The target is the KH-like domain of the GTPase Der from Acinetobacter baumannii: LKVSPAKLTQILNDATDQHQPPTVQGRRIKMRYAHMGGQNPPTIVIHGNKVDKTPADYRRYLENVFRKVYKLEGTPVKIEFKTSE

The starting binder is an antibody Fv: VH: EVQLVQSGAEVKKPGASVKVSCKASGYYIVVFGTHWVRQAPGQGLEWIGGIDLLEGEIKYRQKFQGRVTMTADTSTSTVYMELSSLRSEDTAVYYCARPHNSLDFDSEIRYFNVWGQGTLVTVSS VL: DVQVTQSPSSLSASVGDRVTITCRSSQSLLDSNGKNDLSWYLHKPGKAPQLLIYEASKRASGVPDRFSGSGSGTDFTLTISSLQPEDFATYYCMQSLELPWTFGQGTKVEIK

The two are predicted to dock like this:
């Protein structure tokens, strides 16, 4: 599975527009863009501010979104977060 | 830009079926889902049902159960509503609409923030 | 089914008037997250409906400040503080607490 950062970021933007990440300890989590990080399993790397604080249930929501868009039912999809300064 | 564009007006005889298309652009229909609402002449808005591709759910208002089918083609970003066994009271403008939750992830609130332009379906002898 | 009933069914008003429309639900629309599952829409013939208010009181993007929503539980109000020519339309409330989602019967705001 190879998907451009632009396409992954468009899907990320739709997902966070439908359900915004919760505020954690009064801090706003901002997810800025996404790219592929690996393929066994498919891994999507999401960059943003304070994204390392993303709760587990929200991470699972994002995994489900990417799985459904790319029709990967039954395949684990991993999300990795990288926080920007 | 976010848009829902529906197929054109239809004229049908009682007993026939109609299939209305709703093409989404600017977003992924898997993420938001799609609902249908109609308005008969001189009447208010009536929710028909909706399809949620993320959760794999389709829900119909009971009065349409057995006559309505909602399907989607994610490759063309198009949702369809088919209504069968048409009656004169099915004459209406049919709208597709995008449901949206509130800002919080755990919210169950739903409202329609994007609407198609409407499709007039006329059922006459 | 949850029923919502609007009042009045129609009204006549002039540009600049303050207009108030009420929506009453057969049961509380307050959900388990403490939010009211009620939205308001504007609808003109030949046009798509337009979202005005969600969560009873939050203005949708691009909706002018003259529109406001209030209320909680079973009683809700849409207020147009100074009616403009483009505001002559039919207004609907909708509950989305439980399926089937239901609209009020509508309130037609006409030019006096």
């Amino acid at each position: 599975l190879k998907v451009s950062p632009a396409k992954l970021t468009q899907i990320l933007n739709d997902a966070t527009d439908q359900h915004q990440p919760p505020t954690v300890q009064g801090r706003r989590i901002k997810m800025r863009y996404a790219h592929m990080g690996g393929q066994n399993p498919p891994t999507i790397v999401i960059h943003g501010n304070k994204v390392d604080k993303t709760p587990a249930d929200y991470r699972r929501y994002l995994e489900n979104v990417f799985r459904k868009v790319y029709k990967l039912e039954g395949t684990p999809v991993k999300i990795e977060f990288k926080t920007s300064e | 830009e976010v848009q829902l564009v529906q197929s054109g007006a239809e004229v049908k005889k009682p007993g026939a079926s109609v299939k209305v298309s709703c093409k989404a652009s600017g977003y992924y229909i898997v993420v938001f889902g799609t609902h249908w609402v109609r308005q008969a002449p001189g009447q208010g808005l009536e929710w028909i049902g909706g399809i949620d591709l993320l959760e794999g759910e389709i829900k119909y208002r009971q009065k349409f159960q057995g006559r309505v089918t909602m399907t989607a083609d994610t490759s063309t970003s198009t949702v369809y509503m088919e209504l069968s066994s048409l009656r004169s009271e099915d004459t209406a403008v049919y709208y597709c609409a995008r449901p949206h939750n509130s800002l919080d992830f755990d919210s169950e609130i739903r409202y329609f923030n994007v609407w198609g332009q409407g499709t007039l379906v006329t059922v006459s002898s | 089914d949850v029923q919502v009933t609007q009042s009045p069914s129609s009204l006549s008003a002039s540009v600049g008037d303050r207009v108030t429309i009420t929506c009453r639900s057969s049961q509380s629309l307050l959900d388990s997250n403490g939010k009211n599952d009620l939205s308001w829409y504007l609808h003109k013939p030949g046009k798509a409906p337009q979202l005005l208010i969600y969560e009873a009181s939050k203005r949708a993007s691009g909706v002018p400040d003259r529109f406001s929503g209030s209320g909680s539980g079973t009683d809700f109000t849409l207020t147009i503080s100074s009616l403009q020519p483009e505001d002559f339309a039919t207004y609907y409330c909708m509950q989305s607490l439980e399926l089937p989602w239901t609209f009020g019967q509508g309130t037609k705001v006409e030019i006096k």

Numbering runs sequentially along each chain; H: and L: mark the binder's heavy and light chains, and unprefixed residues are the target's. The site is largely helical. CDR-H1 lies against Ile11, Asp14, Asp17, Gln18, Lys68 and Val69, while H:Leu54 in CDR-H2 rests on Tyr61, Asn64, Val65 and Lys68. CDR-H3 reaches Asp17, the loop residues His19 and Gln20, and a patch around Asp57. All structures and effects on binding here are computed predictions rather than measurements. Each trial edits the template, the best design so far.

Trial 1 is H:Val31Ile/Asn101Asp/Ser102Gly/Leu103Pro. In CDR-H1, H:Val31 touches Asp14 and Gln18; in CDR-H3, H:Asn101 hydrogen-bonds to His19, H:Ser102 grazes Gln18 and H:Leu103 leans on Gln20. For binding, the set is predicted to be neutral, and the template stays. The variant cannot be placed reliably, so contacts offer no explanation.

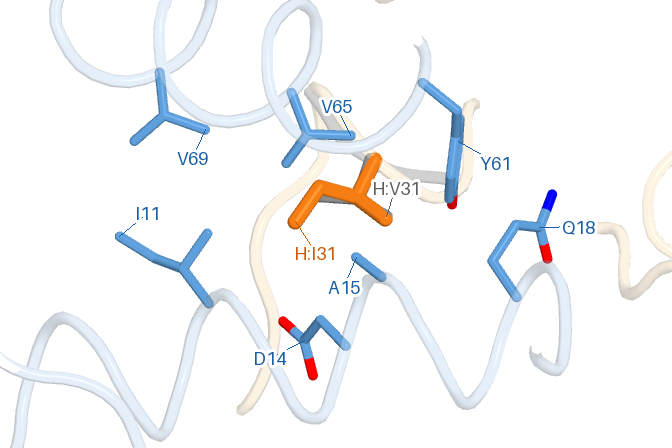
H:Val31Ile beside Asp14, Gln18 and Val65, with the old side chain gray, the new one orange and target residues blue. Here and below, any dashes link polar atoms that lie close in one sampled model; the description keeps to bonds found in a majority of the models.

Trial 2 is H:Pro99Lys/Asn101His/Phe105His, all in CDR-H3. H:Pro99 brushes Gln18, H:Asn101 bonds to His19, and H:Phe105 sits among His19, Asp57, Tyr58 and Tyr61. The variant shows essentially unchanged predicted binding and is set aside. H:Lys99 still only brushes Gln18, H:His101 shifts to a backbone hydrogen bond with Gln18, and H:His105 loses steady contact. New backbone bonds elsewhere, to Gln10, Gln18 and Lys68, may offset the losses.

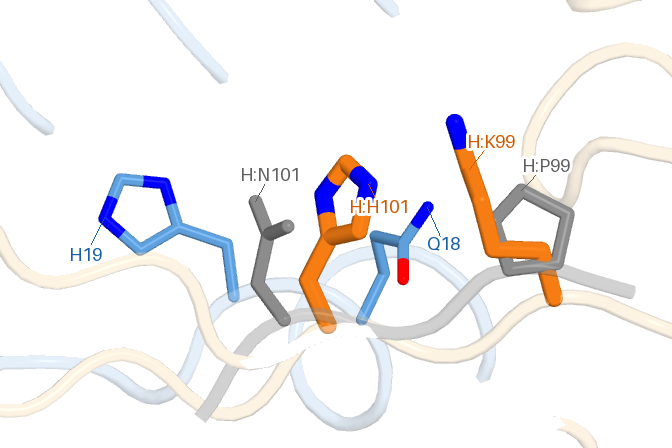
H:Asn101His and H:Pro99Lys with Gln18 and His19.

Trial 3, H:Arg98His, changes a residue at the base of CDR-H3 that just reaches Asp17. The result is a predicted loss of affinity, so the arginine stays. No dependable pose emerges; perhaps the long cation complements Asp17 or supports the loop in a way histidine cannot.

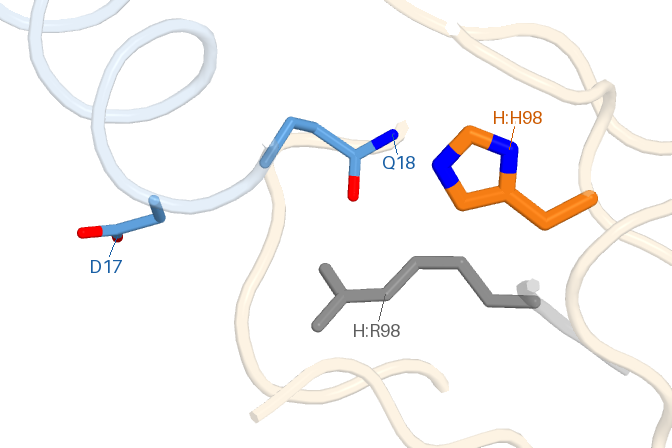
H:Arg98His near Asp17 and Gln18.

Trial 4 is H:Tyr28His in CDR-H1, where the tyrosine lies on Ile11 and Val69 and its backbone bonds to Asp14. The edit is predicted to favor binding and enters the template. Histidine makes the same contacts with a smaller ring, so they do not explain the gain.

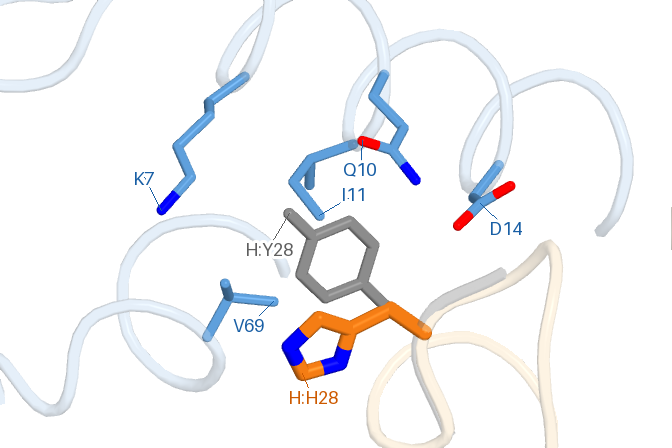
H:Tyr28His with Ile11, Asp14 and Val69.

Trial 5 is H:His100Lys/Asn101Asp/Leu103Pro. H:His100 hydrogen-bonds to Asp17, H:Asn101 to His19, and H:Leu103 now only skims Gln20. The computed effect on binding is neutral, and the template stands. H:Lys100 bonds to the backbone of Asp17 and Gln18, H:Asp101 to Gln18 and His19, and H:Pro103 remains peripheral. H:Arg98 also gains a salt bridge to Asp17. These extra polar contacts may only repay the cost of displacing water.

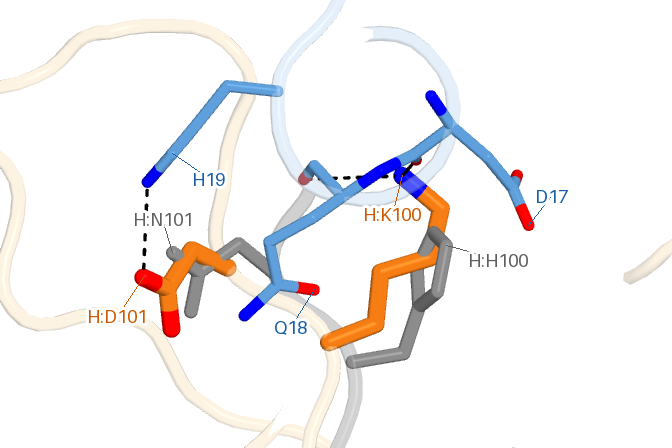
H:Asn101Asp and H:His100Lys along Asp17, Gln18 and His19.

Trial 6, H:Phe105Asp, replaces the ring lying against His19, Asp57, Tyr58 and Tyr61. The variant shows poorer predicted binding and is dropped. The aspartate finds no lasting partner, although H:Leu103 and H:Asp104 pick up His19 and Gln20. Histidine also lost this patch in trial 2, alongside other edits, without a net penalty, so negative charge near Asp57 may matter beyond the missing ring.

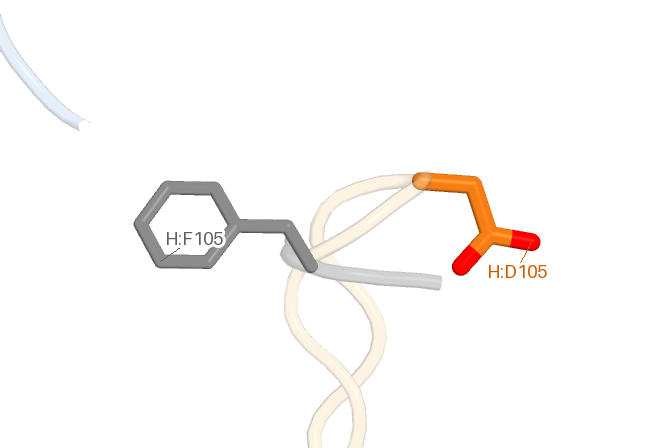
H:Phe105Asp, with the old binder laid onto the new pose and no target residue close enough to draw.

Trial 7 combines H:His100Lys with L:Lys58Thr/Leu97Phe. The histidine bonds to Asp17, while the light-chain residues, in CDR-L2 and CDR-L3, have no regular contact with the target. Together the edits slightly favor predicted binding, and all are carried forward. H:Lys100 lies against Asp17 and forms a salt bridge; the new light-chain residues remain unengaged. Charge pairing is a plausible reason, but the lysine is not tested alone and also appeared in neutral trial 5.

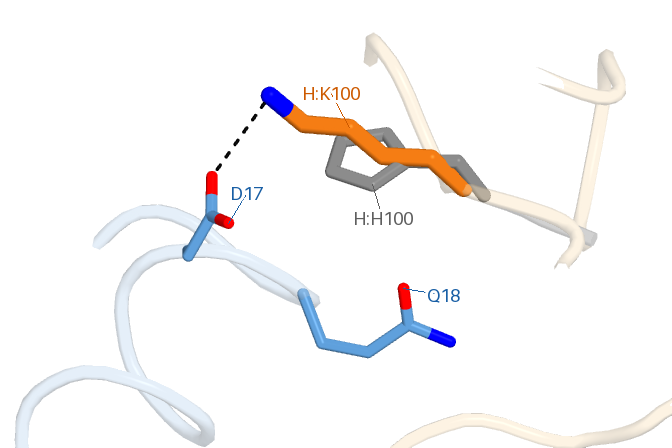
H:His100Lys beside Asp17 and Gln18.

Trial 8 is H:Val31Ile/Gly33Pro/Leu103Pro. H:Val31 touches Asp14 and Ala15, H:Gly33 has no consistent partner, and H:Leu103 skims Gln20. Predicted affinity comes out about level, leaving the template as it is. H:Ile31 extends to Ile11, Gln18, Val65 and Val69, H:Pro33 grazes Gln18, and H:Pro103 settles on Gln20 with a backbone hydrogen bond. The contacts do not reveal why this fuller packing brings no gain.

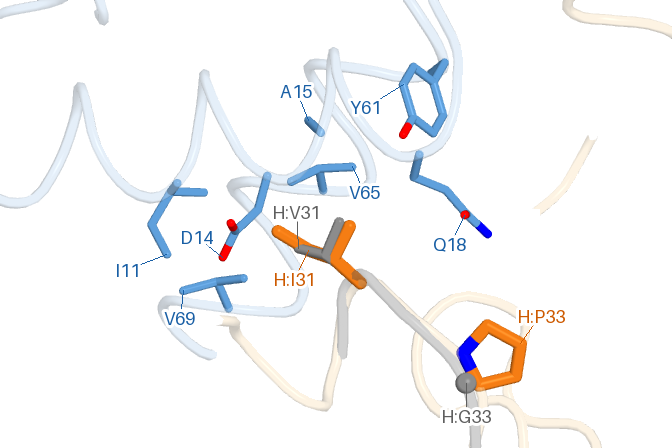
H:Val31Ile and H:Gly33Pro with Ile11, Gln18, Val65 and Val69.

Trial 9, H:Asn101Leu, replaces the amide that touches and hydrogen-bonds to His19. For binding, the edit is predicted to be detrimental, and it is not kept. Leucine still touches His19 and its backbone bonds to Gln18, but the His19 hydrogen bond goes, as do contacts elsewhere with Ala15, Asp17 and Lys68. Since aspartate and histidine were tolerated in combinations, this position probably prefers a polar side chain.

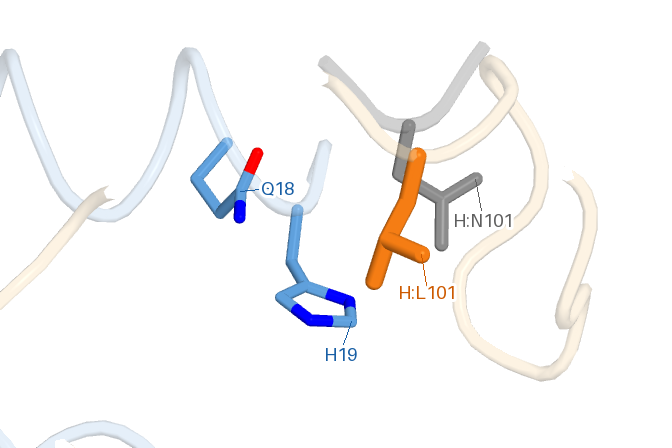
H:Asn101Leu next to Gln18 and His19.

Trial 10 is H:His28Phe/Phe32Asn/Asp104Tyr. H:His28 lies on Ile11 and Val69, H:Phe32 covers Asp14, Asp17 and Gln18, and H:Asp104 forms a salt bridge with Arg28 of the target. The variant shows far poorer predicted binding and is discarded. Its pose is too uncertain to read. Losing an aromatic cover for the helix and a charge pair could both hurt, but no single edit can be blamed.

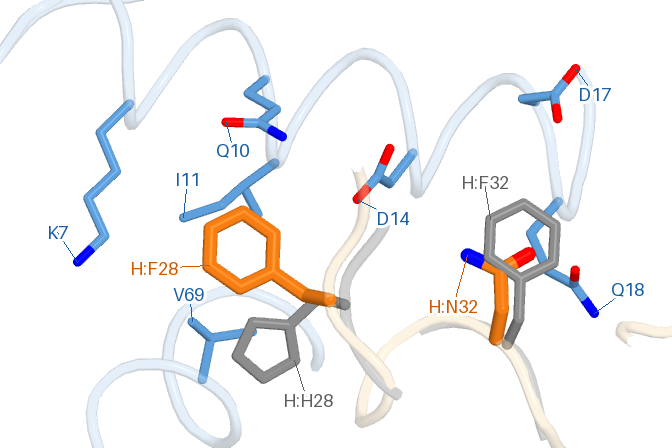
H:His28Phe and H:Phe32Asn with Ile11, Asp14, Asp17 and Gln18.

Trial 11 is H:His28Tyr/Val31Ile/Phe105Asp, changing the residues that meet Ile11 and Val69, Asp14 and Ala15, and the Asp57 patch, respectively. The result is a large predicted loss of affinity, and the template holds. Again there is no trustworthy pose. The set reverses the favorable edit of trial 4 and repeats the unfavorable one of trial 6, which probably accounts for much of the drop.

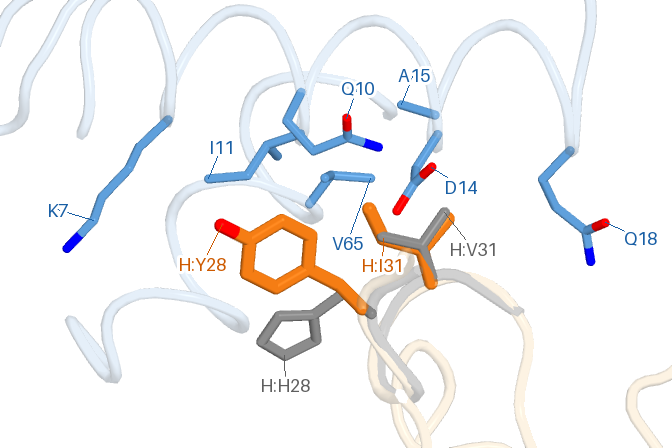
H:Val31Ile and H:His28Tyr near Ile11, Asp14, Ala15 and Val65.

Trial 12 is H:Val31Ile/Gly56Asp/Pro99Leu/Asp106Tyr. H:Val31 touches Asp14 and Ala15, and H:Pro99 brushes Gln18. Neither H:Gly56 in CDR-H2 nor H:Asp106 holds a contact, though the latter lay near Asp57 in the starting design. The combination is predicted to favor binding and becomes the template. H:Ile31 reaches Ile11, Gln18 and Val65, H:Asp56 forms a salt bridge with Lys68, and the H:Leu99 backbone bonds to Gln18. H:Tyr106 touches Pro22 and hydrogen-bonds to Asp57, while H:Lys100 trades its salt bridge for a bond to the Asp17 backbone. Better charge matching and packing likely contribute, though the credit cannot be divided.

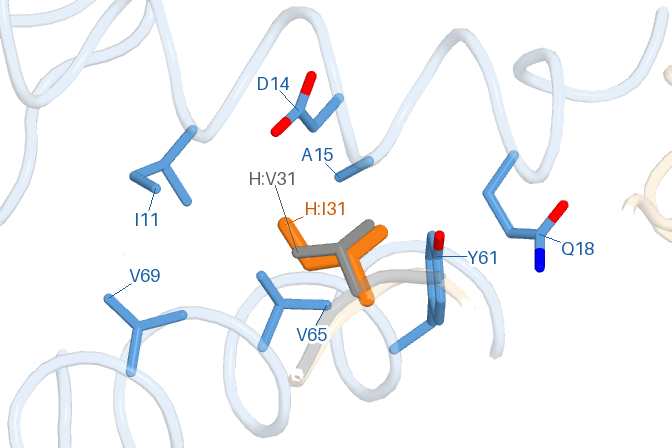
H:Val31Ile among Ile11, Asp14, Gln18 and Val65.

Trial 13 is H:His28Pro/Leu103Pro/Phe105Pro. H:His28 meets Ile11, Val69 and Asp14, H:Leu103 now pairs backbones with Gln20, and H:Phe105 occupies the Asp57 patch. For binding, the prolines are computed to be neutral, and they are not adopted. H:Pro28 touches Ile11 and Asp14 but loses Val69 and the hydrogen bond, consistent with proline lacking a backbone NH. H:Pro103 makes only glancing contacts, and H:Pro105 moves to Gln20, Pro21 and Pro22. A restored salt bridge from H:Lys100 to Asp17 may help compensate.

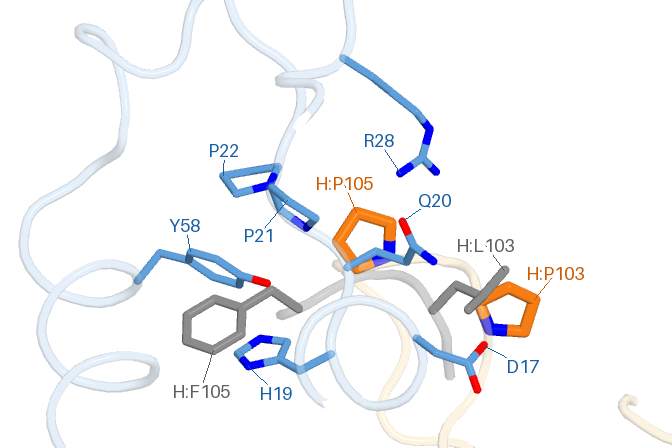
H:Phe105Pro and H:Leu103Pro with Gln20, Pro21, Pro22 and Arg28.

Trial 14 is H:Leu103Pro/Phe105Pro/Glu108Pro. H:Leu103 holds Gln20, H:Phe105 lies against His19, Asp57, Tyr58 and Tyr61, and H:Glu108 has no stable target partner. The variant shows slightly better predicted binding and is kept. H:Pro103 rests on Gln20, H:Pro105 on His19, and H:Pro108 stays unengaged. Contacts become sparser, with H:Tyr106 also leaving Pro22, so they do not explain the gain; the prolines may stiffen CDR-H3 in a suitable shape.

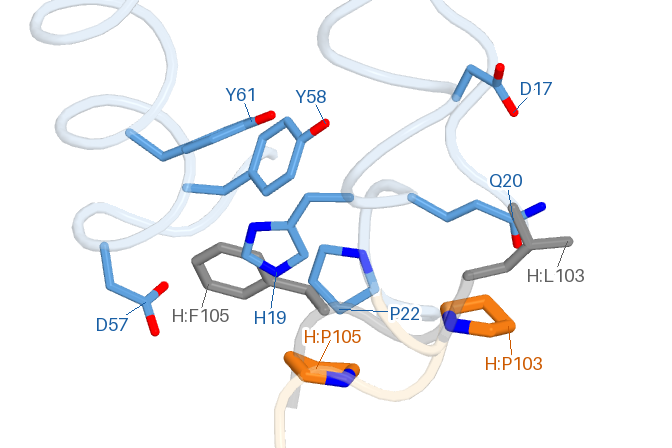
H:Phe105Pro and H:Leu103Pro with His19, Gln20, Asp57 and Tyr61.

This design is the best overall, with a confidently modelled interface and far better predicted binding than the start: VH: EVQLVQSGAEVKKPGASVKVSCKASGYHIVIFGTHWVRQAPGQGLEWIGGIDLLEDEIKYRQKFQGRVTMTADTSTSTVYMELSSLRSEDTAVYYCARLKNSPDPYSPIRYFNVWGQGTLVTVSS VL: DVQVTQSPSSLSASVGDRVTITCRSSQSLLDSNGKNDLSWYLHKPGKAPQLLIYEASTRASGVPDRFSGSGSGTDFTLTISSLQPEDFATYYCMQSFELPWTFGQGTKVEIK

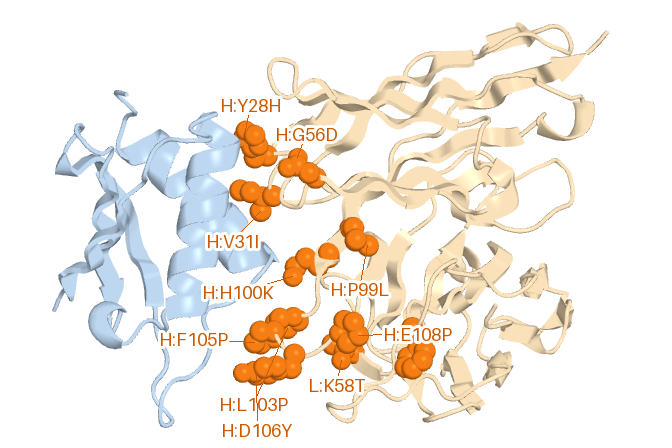
The final complex, with the target pale blue, the binder pale orange and side chains that differ from the start as orange spheres.

The predictions favor an interface carried by the heavy chain. On the helices, they prefer histidine to tyrosine at H:28, over Ile11 and Val69. The best design sets aliphatic H:Val30, H:Ile31 and H:Leu54 against the surface around Val65 and Val69, and aromatic H:Phe32 across Asp14, Asp17 and Gln18. Around this core it has acidic H:Asp56 opposite Lys68, basic H:Lys100 at Asp17, backbone bonds from H:Leu99 and H:Asn101 to Gln18, and H:Pro103 and H:Pro105 against the target's loop. Apart from H:His28, the new residues, including uncharged H:Tyr106, are supported only in combinations. The predictions argue against histidine in place of H:Arg98, leucine in place of polar H:Asn101, and aspartate at H:105 near Asp57. Less certainly, they also warn against giving up the H:Phe32 ring and the H:Asp104 charge.